# Side-chain recognition between a nanobody and a YaeF/YiiX amidase

The target is a permuted papain-like amidase of the YaeF/YiiX (C92) family from Bacteroidales.

Target sequence: MGFTSRVVLAADRDGAYSHVGILKRIDGKWCVIHAVPGEPDYQGDKDRVKVDAVETFFSRTRAANGAVMRVKKAPEQARRAAERALALARAGVLFDHDYDLTDTAQMYCTELIEFVYKKGGIDLSEGRLSKINIPLFNGDYLLPCDIAQSGKLCLIYKF

Starting nanobody, numbered sequentially along the chain: QVQLQESGGGLVQAGGSLRLSCAASGTISPSFVMGWYRQAPGKERELVAGITSDGITDYADSVKSRFTISRDNAKNTVYLQMNSLKPEDTAVYYCAAIHRRYLNYGYWGQGTQVTVSS

Predicted complex (target, then binder):
Amino acid sequence: MGFTSRVVLAADRDGAYSHVGILKRIDGKWCVIHAVPGEPDYQGDKDRVKVDAVETFFSRTRAANGAVMRVKKAPEQARRAAERALALARAGVLFDHDYDLTDTAQMYCTELIEFVYKKGGIDLSEGRLSKINIPLFNGDYLLPCDIAQSGKLCLIYKF
Amino acid sequence: QVQLQESGGGLVQAGGSLRLSCAASGTISPSFVMGWYRQAPGKERELVAGITSDGITDYADSVKSRFTISRDNAKNTVYLQMNSLKPEDTAVYYCAAIHRRYLNYGYWGQGTQVTVSS
């Protein structure tokens, strides 16, 4: 059994997950594919699905803590999900600033993970959404914790 | 990238008023909530007042009825009118634009000192 692609989560100092991506080995290097705003690679870069080195994804500015998870008993589906994520990054798919989970022309960080796994028949969230009750920021969101809580994932490593 | 610049801070006696301004270097997307935050020495940064692109506002309990947030979209500027100031309002005040849907993403000003003397 070779390396399977994995779901990686960044967490704040209190252990609350704030961001999610897909770990994939690309050209001999461990990388994370993720939809992220505000992290341009060059002047004029757009907010988009990006490929970053794993060290960049887990930098101290993003991840005081983190976790690595894998899909239970579905290594081929996980491999194909990572390939779909890489294809979206190479196509330049933009970050979904409007948070429209029904519109796959743009991607939110959790939406990317949900989409690429669901295309392979794996529904990670199982319809789970989290309600945010912060004035001016209220809404129902697919948060990284809604992915992390999936009964179809198991924790490999937490730090 | 948008830069935010605060102005209008300073020293004022208790009971006095100040008006803070926050000028953005460019148009702020409707995806962002504009707001004022403050941080006193030894305390965590806290939200003072926020305003959405369509004018919905919210305030910290400690400043309700005394502070008013407003925005001028044509000037890309947000204001905080602070009345009936108290010594406990002393802090560095930061303007911020926080993404409505991705709260870890935002722009912050440098901060302006407000000092309220007895």
């Amino acid at each position: 059994m070779g390396f399977t692609s994995r779901v990686v989560l960044a967490a704040d100092r209190d252990g609350a997950y704030s961001h999610v991506g897909i770990l994939k080995r690309i050209d001999g290097k461990w990388c994370v594919i993720h939809a992220v705003p505000g992290e341009p690679d060059y002047q004029g870069d757009k907010d988009r699905v990006k490929v970053d080195a794993v060290e960049t994804f887990f930098s101290r500015t993003r991840a005081a803590n983190g976790a690595v998870m894998r899909v239970k008993k579905a290594p081929e589906q996980a491999r194909r999900a990572a390939e779909r994520a890489l294809a979206l990054a190479r196509a330049g798919v933009l970050f979904d600033h409007d948070y429209d989970l029904t519109d796959t022309a743009q991607m939110y960080c959790t939406e990317l993970i949900e989409f690429v796994y669901k295309k392979g028949g794996i529904d990670l969230s199982e319809g789970r959404l989290s309600k945010i009750n912060i004035p001016l920021f209220n809404g129902d969101y697919l948060l990284p914790c809604d992915i992390a809580q999936s009964g179809k994932l198991c924790l490999i490593y937490k730090f | 990238q948008v830069q935010l610049q605060e102005s209008g801070g300073g020293l004022v006696q208790a009971g006095g008023s100040l008006r803070l301004s926050c000028a953005a270097s460019g148009t702020i997307s409707p995806s962002f909530v504009m707001g004022w935050y403050r941080q006193a020495p030894g305390k965590e940064r806290e939200l003072v007042a926020g305003i959405t692109s369509d004018g919905i506002t919210d305030y910290a309990d400690s400043v309700k009825s005394r502070f008013t947030i407003s925005r001028d979209n044509a000037k890309n500027t947000v204001y905080l009118q602070m009345n009936s100031l108290k010594p406990e309002d002393t802090a560095v005040y930061y303007c911020a634009a926080i993404h409505r849907r991705y709260l870890n993403y935002g722009y912050w000003g440098q901060g302006t000192q407000v000092t309220v003397s007895s």

All structures and binding effects described here come from computation, not from measurement.

## 1. p.Gly50Ala and p.Tyr102Trp

Together, these nanobody substitutions are predicted to impair binding severely relative to the starting design. In CDR3, Tyr102 hydrogen-bonds to target His19 and rests against Pro37, Phe95 and Tyr108, while Gly50 in CDR2 only grazes target Leu136. The mutant cannot be placed reliably. Tryptophan may fit the tyrosine site poorly, but either change could be responsible, and neither is kept.

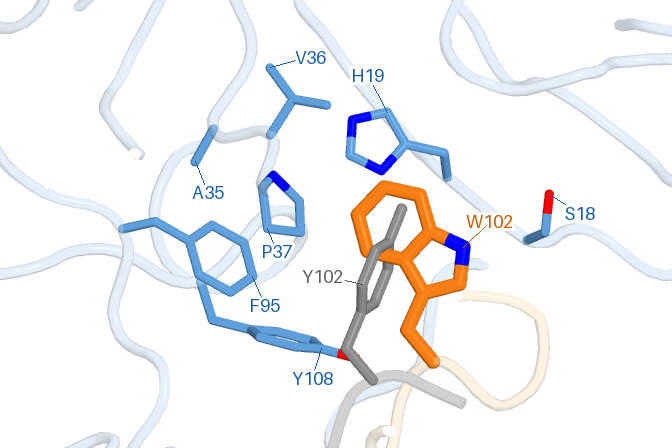
The p.Tyr102Trp substitution, with the old side chain in gray, the new one in orange, and target residues including His19, Pro37, Phe95 and Tyr108 in blue. Here and below, any dashes link polar atoms that lie close in one sampled model; some don't hold up in repeat predictions, and the text doesn't count them.

## 2. p.Thr57Ile and p.His99Val

With this pair, the modelled interaction gets much weaker, so the starting design stands. Thr57 in CDR2 hardly reaches target Leu136, whereas His99 in CDR3 both packs against and hydrogen-bonds to target His97. Valine's side chain cannot form that bond, a plausible cost, although the mutant's own contacts are uncertain.

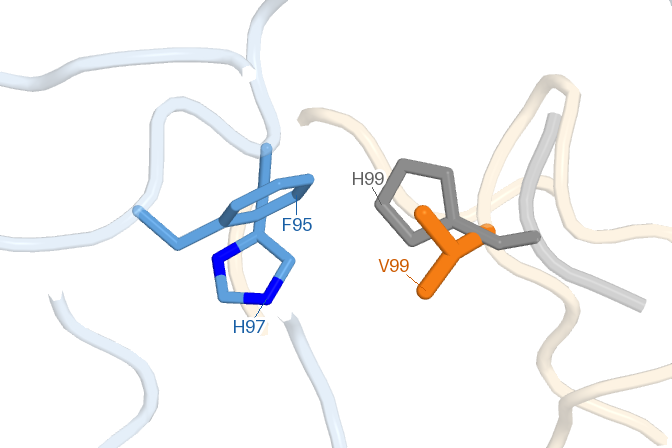
The p.His99Val substitution beside target Phe95 and His97.

## 3. p.Ser31Tyr and p.Leu103Phe

This mutant is expected to be a much stronger binder and becomes the best design so far. In CDR1, Ser31 merely brushes target His97 and Asp98, but tyrosine packs against His97. In CDR3, Leu103 contacts target Phe137, and phenylalanine adds Ile132 and Tyr141. Binder Tyr102 also gains packing against target His19. The larger rings probably bury more surface, though their separate contributions are unknown.

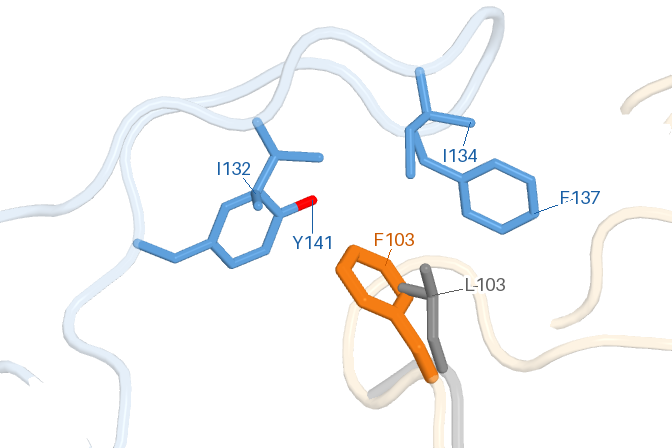
The p.Leu103Phe substitution among target Ile132, Ile134, Phe137 and Tyr141.

## 4. p.Asp58Tyr and p.Arg101Tyr

Adding these two tyrosines is predicted to improve binding, and both are carried forward with Tyr31 and Phe103. Position 58 in CDR2 still contacts target Pro135 and Leu136, nonpolar partners that may suit a ring better than a carboxylate. In CDR3, Tyr101 retains arginine's packing against target Tyr99 and Tyr141 and its backbone hydrogen bond to Tyr108. It loses a hydrogen bond to Tyr141 but gains contact with Asp98. Either substitution could supply the benefit.

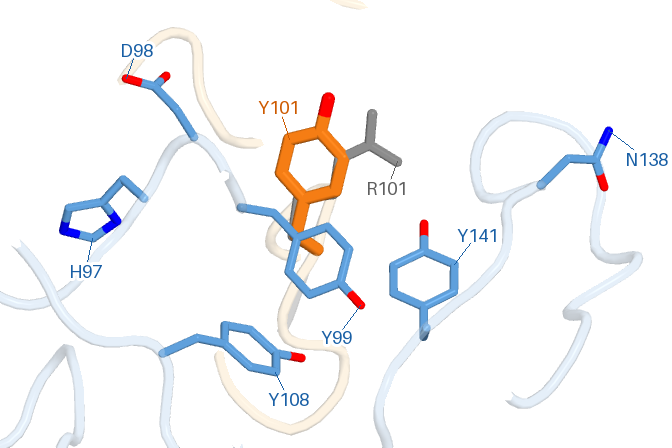
The p.Arg101Tyr substitution with target Asp98, Tyr99, Tyr108 and Tyr141.

## 5. p.Tyr58Thr and p.His99Val

The modelled interface deteriorates sharply against the best design so far, and the pair is dropped. The binder gives up the ring lying on target Pro135 and Leu136 and the histidine bonded to target His97. As with the earlier Val99 mutant, no dependable binding arrangement emerges, which casts suspicion on valine without isolating it.

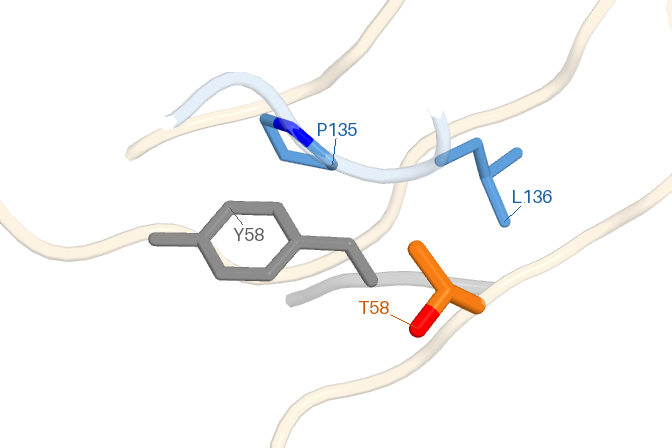
The p.Tyr58Thr substitution next to target Pro135 and Leu136.

## 6. p.Tyr31Asp and p.Tyr101Lys

These substitutions are predicted to destabilize the complex greatly and are not retained. Asp31 still touches target His97 but brings a negative charge close to Asp98, where repulsion is likely. Lys101 keeps its contact with target Tyr99 and backbone bond to Tyr108, yet loses Asp98 and Tyr141. A new salt bridge from binder Arg100 to target Asp98 and a hydrogen bond from binder Tyr105 to the target Gly38 backbone do not compensate.

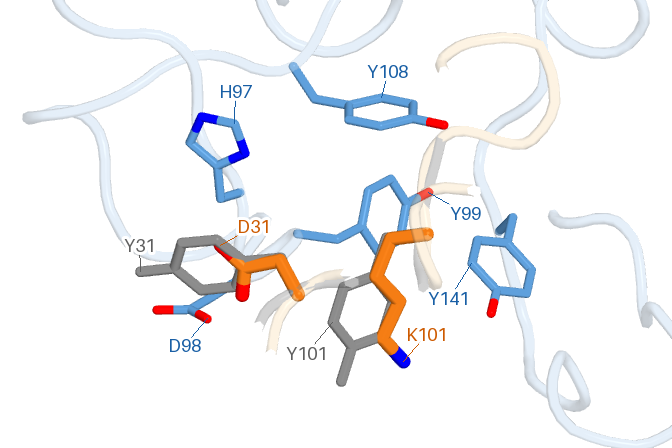
The p.Tyr101Lys and p.Tyr31Asp substitutions with target His97, Asp98, Tyr99, Tyr108 and Tyr141.

## 7. p.Tyr58Asn and p.Ile98Trp

A far weaker binder is expected here, and the mutant is set aside. Asn58 contacts target Leu136 but not Pro135, and CDR3 position 98 exchanges target Phe137 for Ile134. The nanobody shifts, perhaps to accommodate the bulky indole. Its Tyr31 now reaches target Pro37, Gly38 and Asp47, but its Val33 leaves Leu136 and its His99 separates from His97.

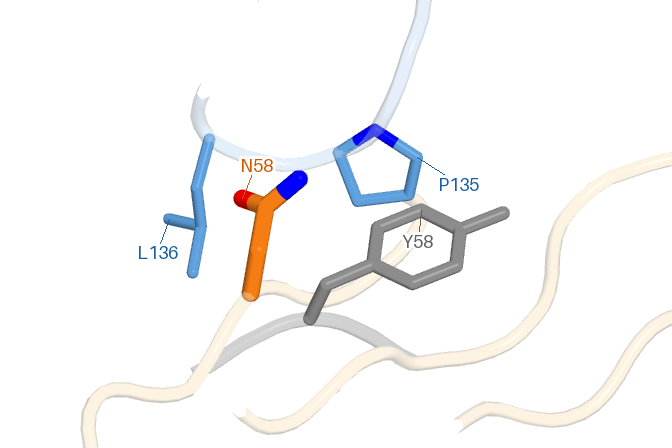
The p.Tyr58Asn substitution beside target Pro135 and Leu136.

## 8. p.Gly50Arg and p.Arg100Ser

This combination is predicted to impair binding heavily and is discarded. In the best design so far, Gly50 only skims target Leu136, and Arg100 in CDR3 has marginal contact with Leu136, Phe137 and Tyr141. These light contacts do not explain the loss, and the mutant's placement is unreliable. Arginine might simply lack room where glycine sits.

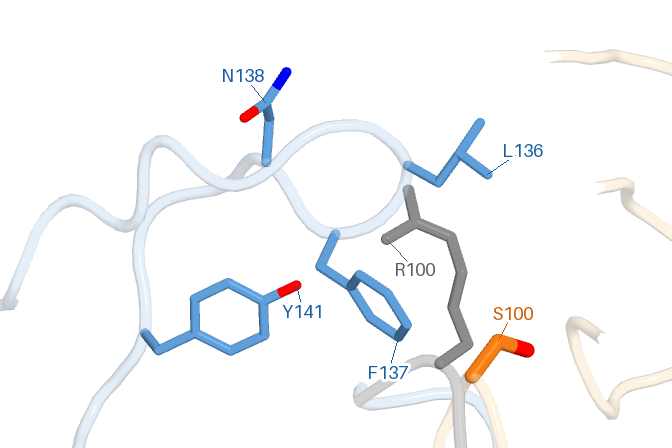
The p.Arg100Ser substitution, laid onto the earlier design's pose, near target Leu136, Phe137, Asn138 and Tyr141.

## 9. p.Tyr58Phe and p.Tyr105His

The modelled interaction becomes far weaker, so both tyrosines stay. Tyr58 lies against target Pro135 and Leu136, and Tyr105 in CDR3 covers target Pro37 and Gly38. Phenylalanine removes only a hydroxyl, while histidine offers a smaller, more polar ring that may cover proline less well. Without a trustworthy model of the mutant complex, the cause remains open.

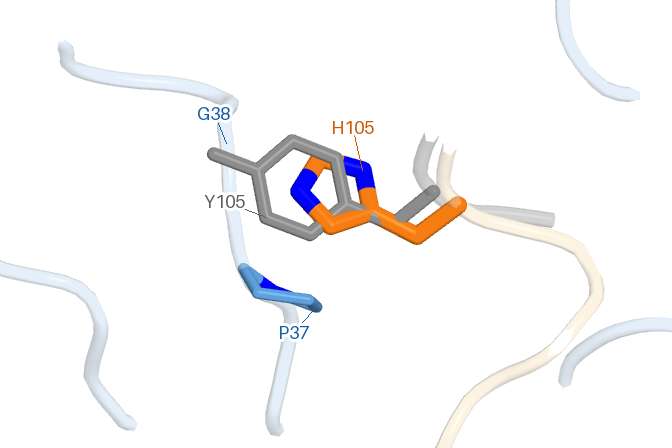
The p.Tyr105His substitution, overlaid on the earlier design's pose, with target Pro37 and Gly38.

## 10. p.Tyr58Ile and p.Tyr101Lys

Strong destabilization of the complex is predicted, and neither substitution is adopted. Ile58 preserves contact with target Pro135 and Leu136. Lys101 keeps target Tyr99, Tyr141 and the backbone bond to Tyr108, losing only Asp98. So modest a change in contacts hardly explains the outcome, though flat rings may fit these surfaces more closely than aliphatic chains.

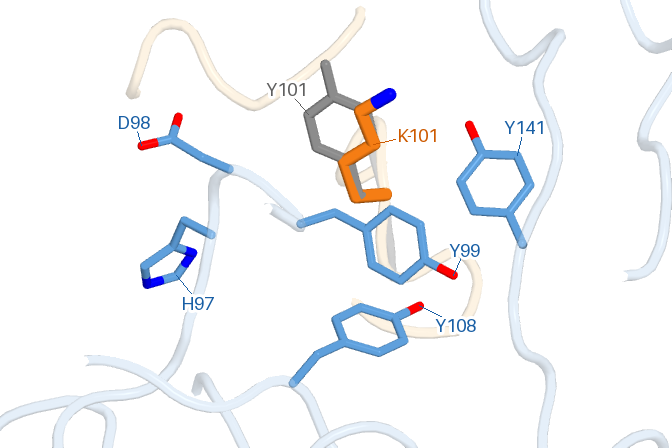
The p.Tyr101Lys substitution among target Asp98, Tyr99, Tyr108 and Tyr141.

## 11. p.Ile98Met and p.Tyr101Lys

Here the modelled interface deteriorates greatly, leaving the best design so far unchanged. Met98 still meets target Phe137, but the nanobody moves and Lys101 trades all of tyrosine's partners for target Asp103. Binder His99 loses its hydrogen bond to His97, Tyr102 loses Phe95, and Phe103 loses Phe137. New contacts from binder Tyr31 to the target Asp98 backbone and from Phe103 to target Ile134 appear insufficient.

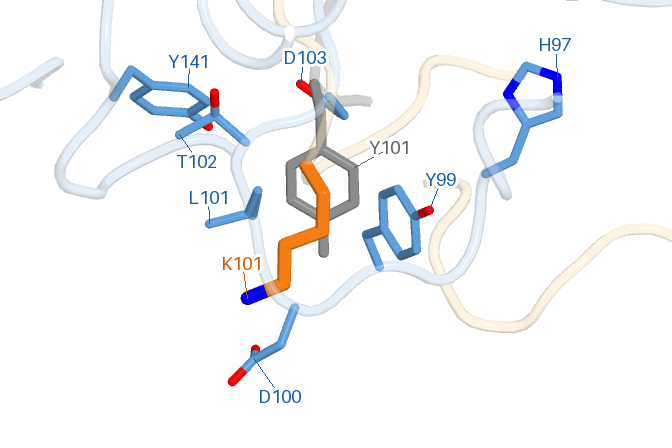
The p.Tyr101Lys substitution with target His97, Tyr99, Asp103 and Tyr141.

## 12. p.Tyr58Phe and p.Tyr101Lys

The mutant is expected to bind much more weakly and is not kept. Phe58 maintains packing against target Pro135 and Leu136. Lys101 holds target Tyr99 and Tyr108 but loses Asp98 and Tyr141, while binder Arg100 forms a salt bridge with Asp98. Lysine's recurrence in weaker mutants suggests that the ring at 101 matters, although a role for the Tyr58 hydroxyl cannot be excluded.

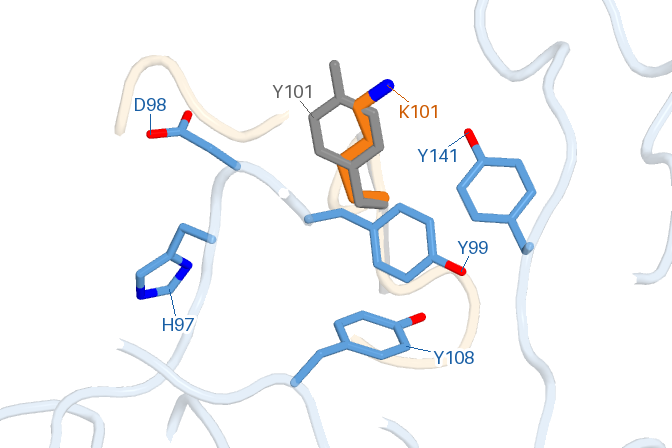
The p.Tyr101Lys substitution beside target Asp98, Tyr99, Tyr108 and Tyr141.

## 13. p.Tyr101Lys and p.Tyr102Glu

Charging these adjacent positions is predicted to impair binding severely, and the pair is rejected. The nanobody shifts, and Lys101 keeps target Tyr99 and Tyr141 but loses Asp98 and the backbone bond to Tyr108. Glu102 still hydrogen-bonds to target His19 and touches Tyr108 and Cys109, yet lacks tyrosine's packing against His19, Pro37 and Phe95. Preserving the hydrogen bond seems insufficient when both rings are gone.

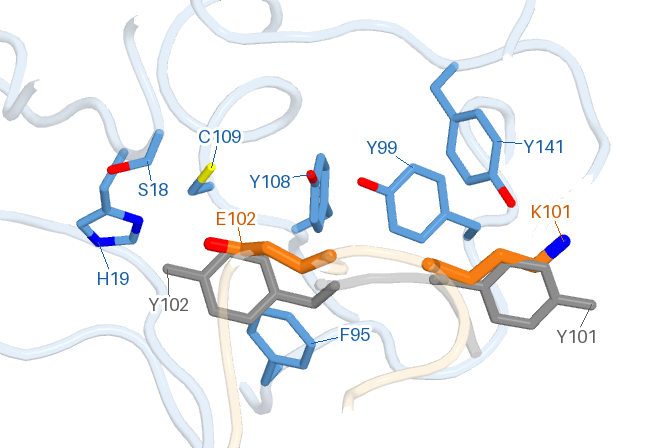
The p.Tyr102Glu and p.Tyr101Lys substitutions with target His19, Phe95, Tyr99, Tyr108, Cys109 and Tyr141.

## 14. p.Ile56Met and p.His99Asn

These changes make the modelled interaction much weaker and are not carried forward. In CDR2, Met56 packs against target Leu136, which isoleucine scarcely reaches. Asn99, however, loses both the hydrogen bond and the packing with target His97, only brushing Pro37 and Phe137. Binder Tyr101 also loses target Asp98. Asparagine is polar, but probably lacks the reach and shape of histidine's ring.

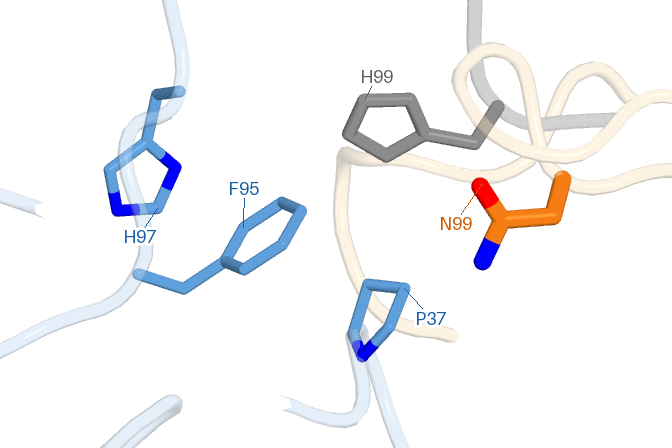
The p.His99Asn substitution near target Pro37, Phe95 and His97.

## 15. p.Tyr31Thr and p.Tyr58Phe

The pair is predicted to destabilize the complex strongly, so the best design so far stands. Threonine may be too short to reproduce Tyr31's packing against target His97, and Phe58 removes the hydroxyl from the ring beside target Pro135 and Leu136. The mutant's binding geometry is too uncertain to distinguish these effects.

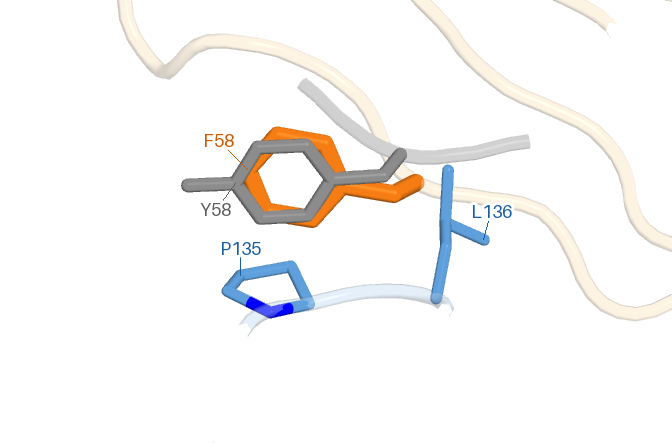
The p.Tyr58Phe substitution with target Pro135 and Leu136.

## 16. p.Tyr58Ser and p.Tyr101Asp

A large deterioration of the modelled interface follows, and both substitutions are dropped. Ser58 retains target Leu136 but loses Pro135. In a shifted complex, Asp101 contacts target Pro37 and Phe95 and hydrogen-bonds to His97 and Tyr99, abandoning Asp98, Tyr108 and Tyr141. Binder Tyr31 gains target Gly38 and Asp47, and Val33 slides from Leu136 to Pro135. Binder Ile98 loses target Phe137, and His99 loses its bond to His97. The new polar contacts apparently cannot replace the original fit.

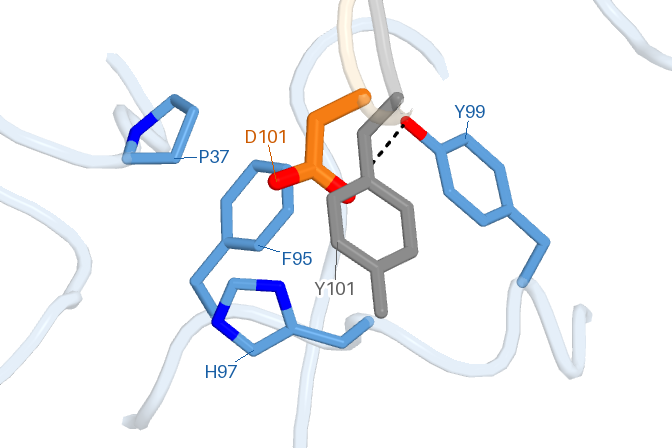
The p.Tyr101Asp substitution, with the old binder laid onto the new pose, beside target Pro37, Phe95, His97 and Tyr99.

## What the target asks of a binder

The best design overall is mutant 4, carrying p.Ser31Tyr, p.Asp58Tyr, p.Arg101Tyr and p.Leu103Phe. It is predicted to bind far more strongly than the starting nanobody, and its interface is modelled with confidence.

Final sequence: QVQLQESGGGLVQAGGSLRLSCAASGTISPYFVMGWYRQAPGKERELVAGITSDGITYYADSVKSRFTISRDNAKNTVYLQMNSLKPEDTAVYYCAAIHRYYFNYGYWGQGTQVTVSS

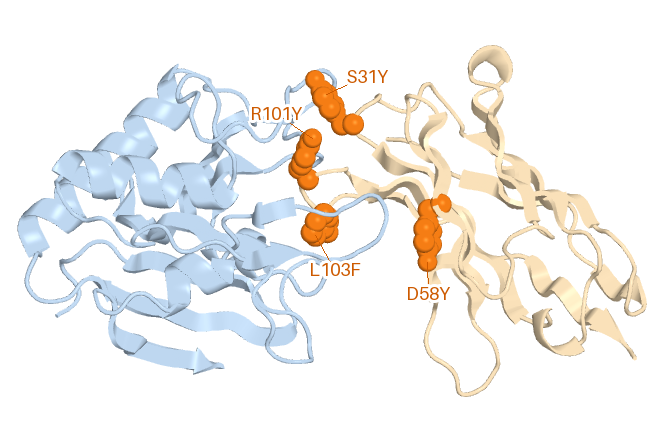
The whole final complex, with the target in pale blue, the binder in pale orange and side chains that differ from the start as orange spheres.

The predictions favor an aromatic CDR3. Binder His99 pairs with target His97; Tyr101 lies against Asp98, Tyr99 and Tyr141; and Tyr102 hydrogen-bonds to His19 amid Pro37, Phe95, Tyr108 and Cys109. Binder Phe103 covers target Ile132, Phe137 and Tyr141, Tyr105 covers Pro37 and Gly38, and polar Asn104 bonds to the Ser18 backbone. Around this core, the models favor Tyr31 against target His97, Tyr58 against Pro135 and Leu136, and the compact hydrophobic side chains of Val33 and Ile98 against Phe137.

The predictions disfavor charged replacements at binder positions 31, 101 and 102, replacing His99, Tyr58 or Tyr105, and longer or bulkier side chains at 50 and 98. Because every mutant carries two substitutions, these preferences are inferences. In these models, an added salt bridge or hydrogen bond does not make up for lost aromatic packing.